The target is a chromo domain-containing protein from Glossina morsitans morsitans.

Target sequence: MDNKGGDEKDNKKSMGFDRGLEPSKILGAADFSGELMFIIKWKGCDEVDLVPAKEANIKCPQLVIQFYEKRLICHAPDDDKNTDGNENSAN

Starting antibody Fv, numbered sequentially along each chain: VH: EVQLQQSGPELVKPGASVKISCKASGYSLTGFNINWVKQSHGKNLEWIGLISLDTGYTRYNQKFKGKATLTVDKSSRTAYMELLSLTSEDSAVYYCARSLPSQPMFDVWGAGTTVTVSS VL: DIQMTQTTSSLSASLGDRVTISCRASQDIELELHWYQQKPDGTVNLLIFYASLLSSGVPSRFSGSGSGTDYSLTISNLEQEDIATYFCQQTYSKPVTFGGGTKLEIK

This is the structural model for those sequences.
Amino acid sequence: MDNKGGDEKDNKKSMGFDRGLEPSKILGAADFSGELMFIIKWKGCDEVDLVPAKEANIKCPQLVIQFYEKRLICHAPDDDKNTDGNENSAN
Amino acid sequence: EVQLQQSGPELVKPGASVKISCKASGYSLTGFNINWVKQSHGKNLEWIGLISLDTGYTRYNQKFKGKATLTVDKSSRTAYMELLSLTSEDSAVYYCARSLPSQPMFDVWGAGTTVTVSS
Amino acid sequence: DIQMTQTTSSLSASLGDRVTISCRASQDIELELHWYQQKPDGTVNLLIFYASLLSSGVPSRFSGSGSGTDYSLTISNLEQEDIATYFCQQTYSKPVTFGGGTKLEIK
């Protein structure tokens, strides 16, 4: 009754860190059913995955730190929520 | 779950102003922005701007500066958009939609408010 | 401003078909591409975000792909409820911009 999710089927693409690829960038964060998830882009692959923050915090902590740093507002007026922390970098 | 409730349709004369509302209800883990989108004749969607429901911070599409003014009543969690000096080109359906600081896509939309400018 | 182009404005298909809707950006938008469904009654729902991630509650027959400037939305096993207009959106730079929409009809 378990294993219905196609965990190891070849047509079920490896996802997240199971791809065996190095993460290149965290594009954003999402609340997915009450769990914080990061949207991660991989080196050598044009696909993205939702990865639990608990896993990303362990497996790519420098990217997580960089993600949060870009969203911290230092000496900014009313952008302290860091909603526009992607100033012109994402352009 | 957040829901956005927009005010009813408006029939207005050229040269007048109109103010439409978007009330947020339901639980949100974080603060969020209300975006306003114009849809003309069931065609293209144009982003007008956003306002933070938590701080009142605004950002406008340059095309709509001077046409649209965004405000918020934080206590009622209601965003407003006022359209000034209306012409027939302002006749459209106007949507409000939520985005989060960490999620730039619009994950919750209001039902739309039809504004009809008739001579 | 980044221009988003959906060259197909209208598409007709049969139930059970597989359809693909294209969206092109005037510059690299680094996967910040989202898809929305607008039902005939005007209701708008997020389908896909960041090119390929399904929004909560969206059936798995919807999928998205692409990178750089070229993106697509695929609907497999087309159903009656899929009658709608589909819009792409970039959020890479402000102002955020939308494609012109692709209206899907079932014949």

Nothing here was measured in the laboratory: all structures and binding effects are computed predictions.

How does heavy-chain R59Q affect binding? Arg59, in CDR-H2, has no lasting contact with the target. Predicted binding matches that of the reference, the best design so far and here the starting one. The pose shifts, but Gln59 also finds no partner, so the charge appears dispensable.

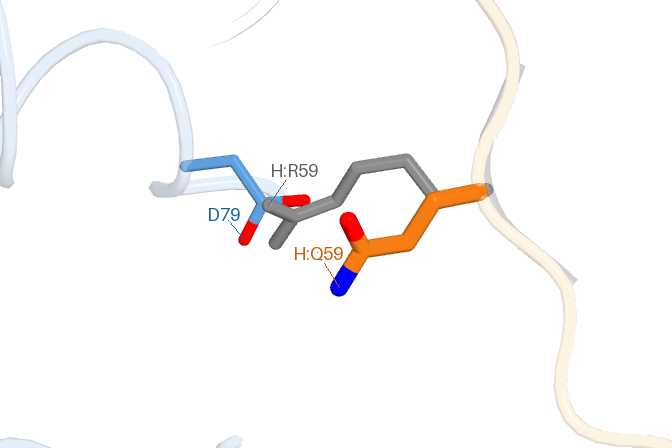
Heavy-chain R59Q near target Asp79, with the old side chain gray, the new one orange and target residues blue. Dashes in these pictures mark polar contacts in a single prediction; only those that persist from model to model count as bonds in the text.

True or false: with heavy-chain R59F and light-chain S93T, the variant binds less well than the reference? Neither Arg59 nor Ser93, in CDR-L3, holds on to the target. False; it is predicted to bind about as well. Neither replacement engages the target, and the reference stays.

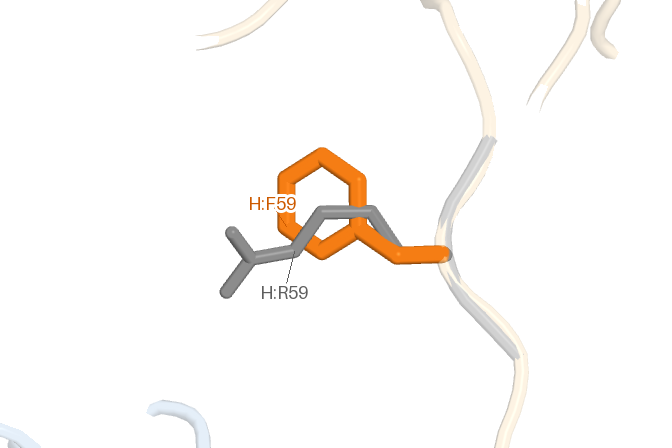
Heavy-chain R59F, with no target residue close enough to draw.

Is light-chain K94Y worth making? Lys94, in CDR-L3, only grazes target Asp84. Not for binding, as little change is expected. Tyr94 finds no steady partner, and although heavy-chain Gln103 gains a hydrogen bond to the backbone of target Asp31, the variant is not kept.

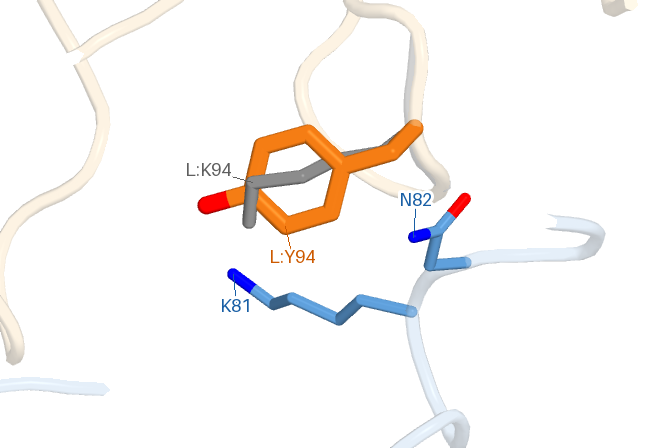
Light-chain K94Y near target Lys81 and Asn82.

Would heavy-chain S102T together with light-chain Y50V disrupt binding? Ser102, in CDR-H3, lies against target Ala29 and hydrogen-bonds to its backbone. Tyr50, in CDR-L2, touches target Leu27 and Ile39 and bonds to the Leu27 backbone. No, predicted binding improves, and this variant becomes the reference.

Thr102 preserves the serine's contacts and also reaches target Phe67, plausibly through its extra methyl group. Val50 gives up Leu27 and sits against target Ile39 and Val48. Both changes suit a hydrophobic surface, but neither is tested alone, so the credit cannot be assigned.

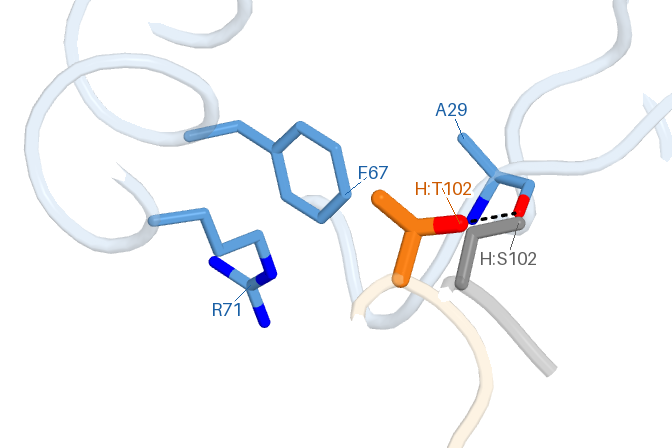
Heavy-chain S102T with target Ala29, Phe67 and Arg71.

What effect does light-chain K94Y have on this reference? Lys94 now has no stable target contact. Binding is predicted to suffer. Tyr94 has none either, while heavy-chain Gln103 gains packing against target Ala29. These contacts do not explain the loss.

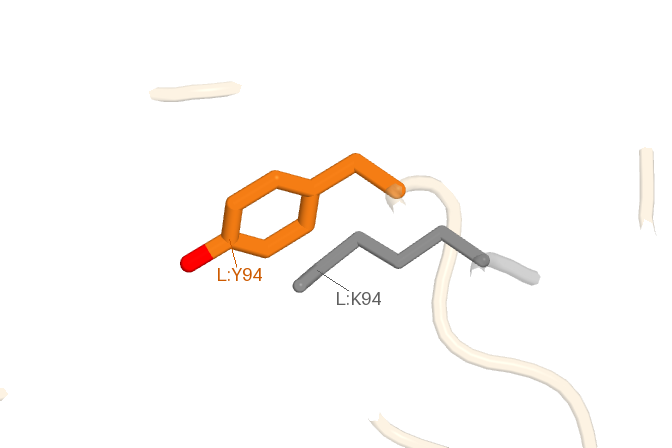
Light-chain K94Y, with no target residue within drawing range.

True or false: light-chain E32Y weakens binding? Glu32, in CDR-L1, makes no steady contact with the target. False; the variant is predicted to bind better and becomes the reference. Tyr32 packs against target Leu27 and Asn82 and hydrogen-bonds to the Asn82 backbone. Tyrosine probably suits this spot because it offers a ring to the leucine and a polar group to the target's C-terminal tail.

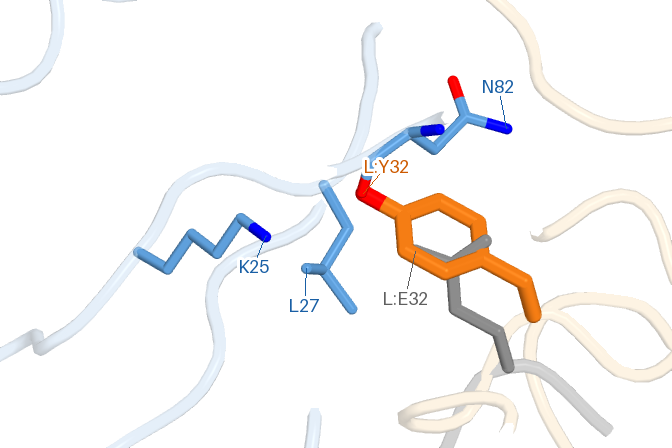
Light-chain E32Y with target Lys25, Leu27 and Asn82.

Is light-chain Y92S worthwhile? Tyr92, in CDR-L3, pairs its backbone with that of target Asn82 and rests on target Thr83. Not for binding; no real change is expected. Ser92 loses these contacts, suggesting that they contribute little in this pose.

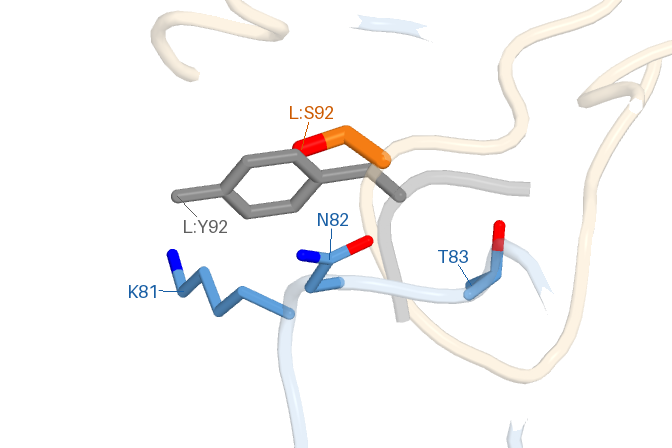
Light-chain Y92S with target Lys81, Asn82 and Thr83.

Would light-chain F49D disrupt binding? Phe49, a framework residue, lies against target Ile39 and Leu50. Yes, predicted binding drops sharply. Asp49 holds neither, and a new contact between light-chain Val50 and target Leu27 does not compensate. A short, charged side chain is probably a poor substitute for a ring covering this hydrophobic patch.

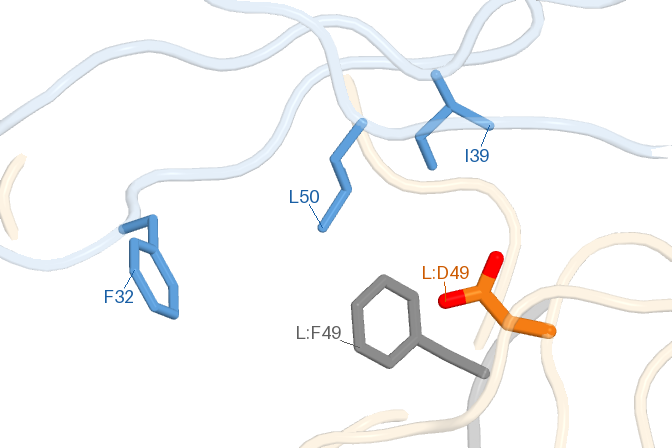
Light-chain F49D with target Phe32, Ile39 and Leu50.

How would you characterise the effect of heavy-chain L29T? Leu29, in CDR-H1, has no persistent target contact. Predicted binding suffers. Thr29 makes no contact either, so the interface offers no direct explanation. This position often packs inward to support the loop, a role threonine may fill less well.

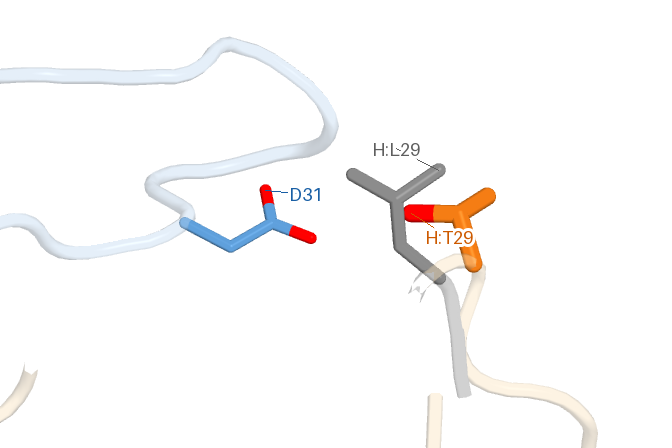
Heavy-chain L29T near target Asp31.

True or false: with light-chain L53V, the variant no longer matches the reference? Leu53, in CDR-L2, nestles among target Ile39, Val48 and Leu50. True; it is predicted to bind far less well. Val53 retains only Leu50. Light-chain Val50 picks up target Leu27, but heavy-chain Thr102 loses its packing on target Ala29. Valine is hydrophobic too, so its shorter reach is the likely problem.

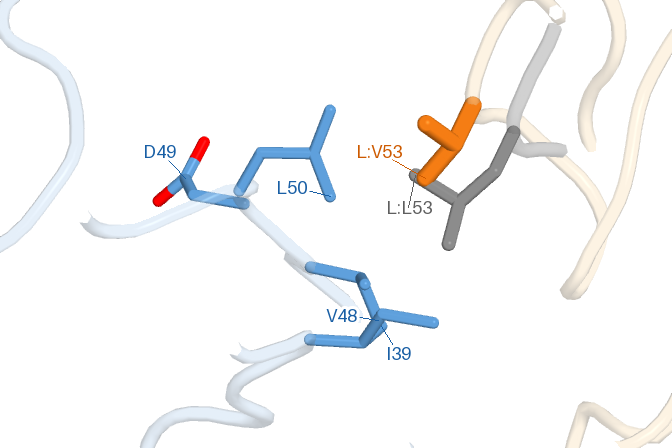
Light-chain L53V with target Ile39, Val48, Asp49 and Leu50.

Does light-chain Y32S pay off? Tyr32 touches target Leu27 and Asn82 and bonds to the Asn82 backbone. Probably not; a steep fall in binding is predicted. Ser32 loses all of this. A hydroxyl alone seems insufficient without the ring's length and packing surface.

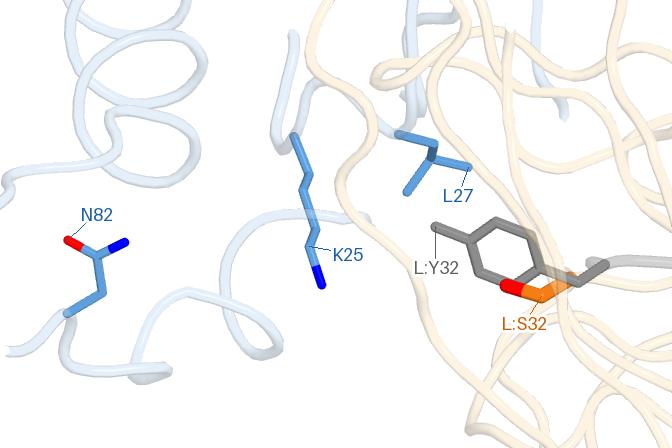
Light-chain Y32S with target Lys25, Leu27 and Asn82.

Would light-chain Y92I disturb binding? Tyr92 has its backbone hydrogen bond to target Asn82 and its contact with target Thr83. No, predicted binding looks undisturbed. Ile92 merely brushes target Asn88, again suggesting that this reference does not depend on the ring here.

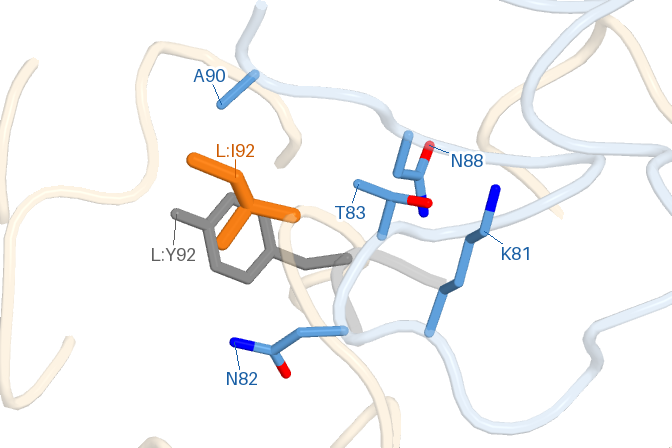
Light-chain Y92I with target Asn82, Thr83 and Asn88 among the nearby residues.

What does light-chain K94R do to binding? In the current reference, the backbone of Lys94 hydrogen-bonds to that of target Asp80. Predicted binding is essentially unaltered. Arg94 keeps the positive charge but only skims target Asn91, so the Asp80 bond appears expendable.

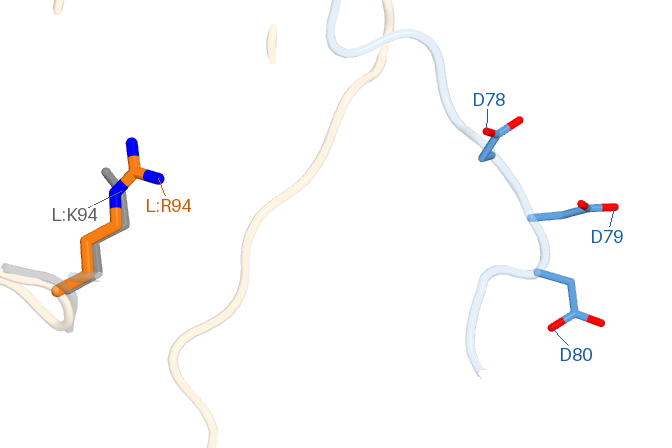
Light-chain K94R near target Asp78, Asp79 and Asp80.

True or false: light-chain K94Y leaves the variant binding less well than this reference? The residue replaced is the same Lys94, bonded to the backbone of target Asp80. False; predicted binding improves, and the variant becomes the reference.

In a shifted pose, Tyr94 pairs its backbone with target Asn88 and packs against target Ser89 and Ala90. The same substitution was predicted to be neutral, then harmful, before light-chain Tyr32 was present. That tyrosine may help bring the tail into a position the new ring can use.

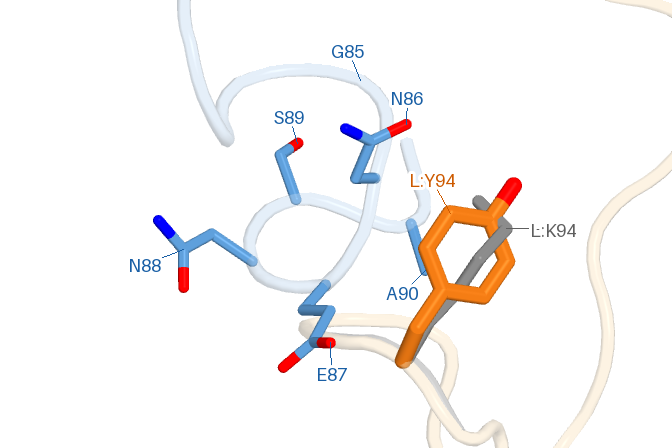
Light-chain K94Y beside the target stretch from Gly85 to Ala90.

Is light-chain Y92D worth adopting? Tyr92 now uses its backbone to hydrogen-bond with target Ala90 and Asn91. Probably not; binding is predicted to fall. Asp92 loses these bonds, although light-chain Leu53 gains contact with target Asp49. Serine and isoleucine were tolerated in the previous reference, so the cause could be either the tail's new placement or a negative charge near an already acidic segment.

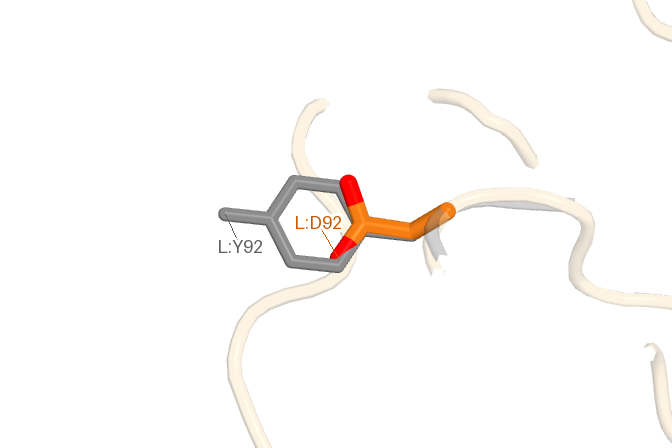
Light-chain Y92D, with no target residue near enough to show.

Would light-chain L53T disrupt binding? Leu53 still contacts target Ile39, Val48 and Leu50. Yes, severely, according to the prediction. Thr53 reaches only Leu50. Hydrogen bonds are lost from heavy-chain Thr102 to the target Ala29 backbone and from light-chain Ser67 to target Asp46, while light-chain Tyr94 gains one to target Asn88. Threonine and valine are both short and branch close to the backbone, so their similar outcomes point to shape more than polarity.

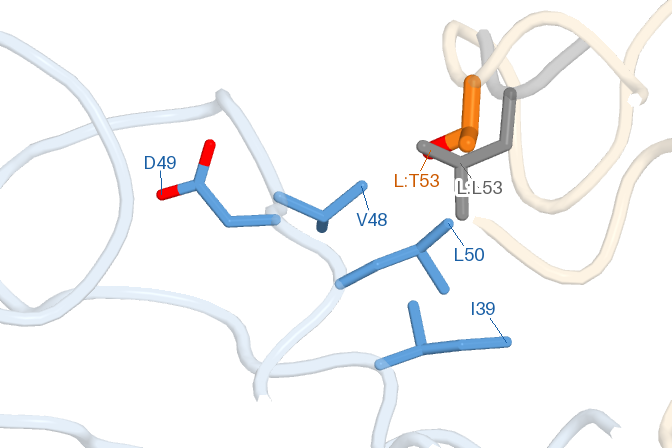
Light-chain L53T with target Ile39, Val48, Asp49 and Leu50.

How does binding respond to light-chain Y94L? Tyr94 bonds to the backbone of target Asn88 and lies against target Ser89 and Ala90. Predicted binding suffers. Leu94 keeps no steady hold on the tail, suggesting that in this pose a flat ring supports it better than a branched hydrophobic side chain.

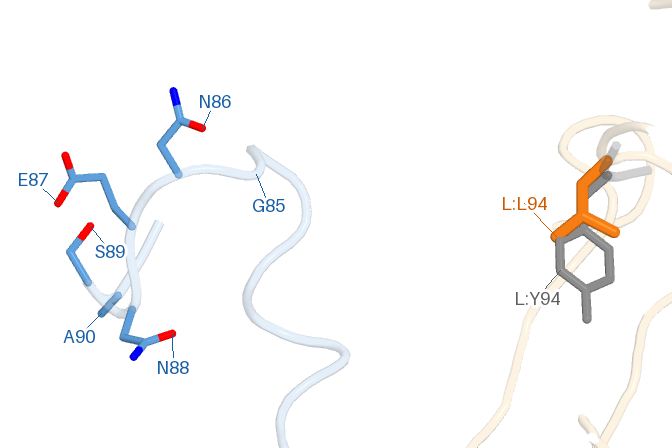
Light-chain Y94L alongside target Gly85 through Ala90.

True or false: light-chain E30D and Y32E together lower binding? Glu30, in CDR-L1, forms a salt bridge with target Lys25. Tyr32 packs against target Leu27 and Asn91 and hydrogen-bonds to the latter. True; binding is predicted to be much weaker.

Asp30 forms salt bridges with target Lys25 and Lys41, whereas Glu32 has no stable partner. The earlier variants at position 32 make loss of the tyrosine the likelier cause, though the effect of E30D alone is unknown.

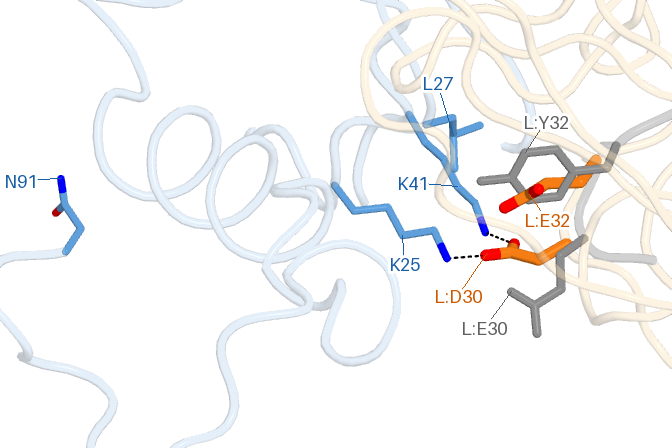
Light-chain E30D and Y32E with target Lys25, Leu27, Lys41 and Asn91.

The best design overall carries heavy-chain S102T and light-chain E32Y, Y50V and K94Y. It is predicted to bind far better than the starting antibody, with moderate confidence in the modelled interface.

Final sequence: VH: EVQLQQSGPELVKPGASVKISCKASGYSLTGFNINWVKQSHGKNLEWIGLISLDTGYTRYNQKFKGKATLTVDKSSRTAYMELLSLTSEDSAVYYCARSLPTQPMFDVWGAGTTVTVSS VL: DIQMTQTTSSLSASLGDRVTISCRASQDIELYLHWYQQKPDGTVNLLIFVASLLSSGVPSRFSGSGSGTDYSLTISNLEQEDIATYFCQQTYSYPVTFGGGTKLEIK

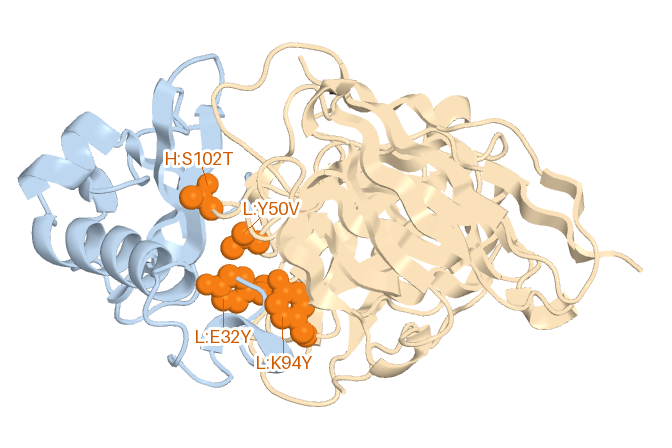
The whole final complex, with the target pale blue, the binder pale orange and side chains that differ from the start as orange spheres.

For this target, the predictions favor full hydrophobic coverage of the strand residues Ile39, Val48 and Leu50. Light-chain Phe49 and Leu53 are central to that coverage, with Val50 alongside. They also favor tyrosine at light-chain position 32, which spans target Leu27 and the tail. Tyrosine at light-chain position 94 is favored conditionally, where the pose lets it lie against target Ser89 and Ala90.

Around this core, heavy-chain Thr102 bonds to the target Ala29 backbone and touches target Phe67, though its benefit is seen only together with Y50V. Light-chain Glu30 pairs with target Lys25, and light-chain Ser67 with target Asp46. The tail contacts change from pose to pose and deserve less trust.

In the light chain, the predictions argue against aspartate at 49 or 92, short branched side chains at 53, serine or glutamate at 32, and leucine in place of Tyr94. In the heavy chain, they favor keeping Leu29 even though it has no steady target contact, while position 59 tolerates both replacements tried.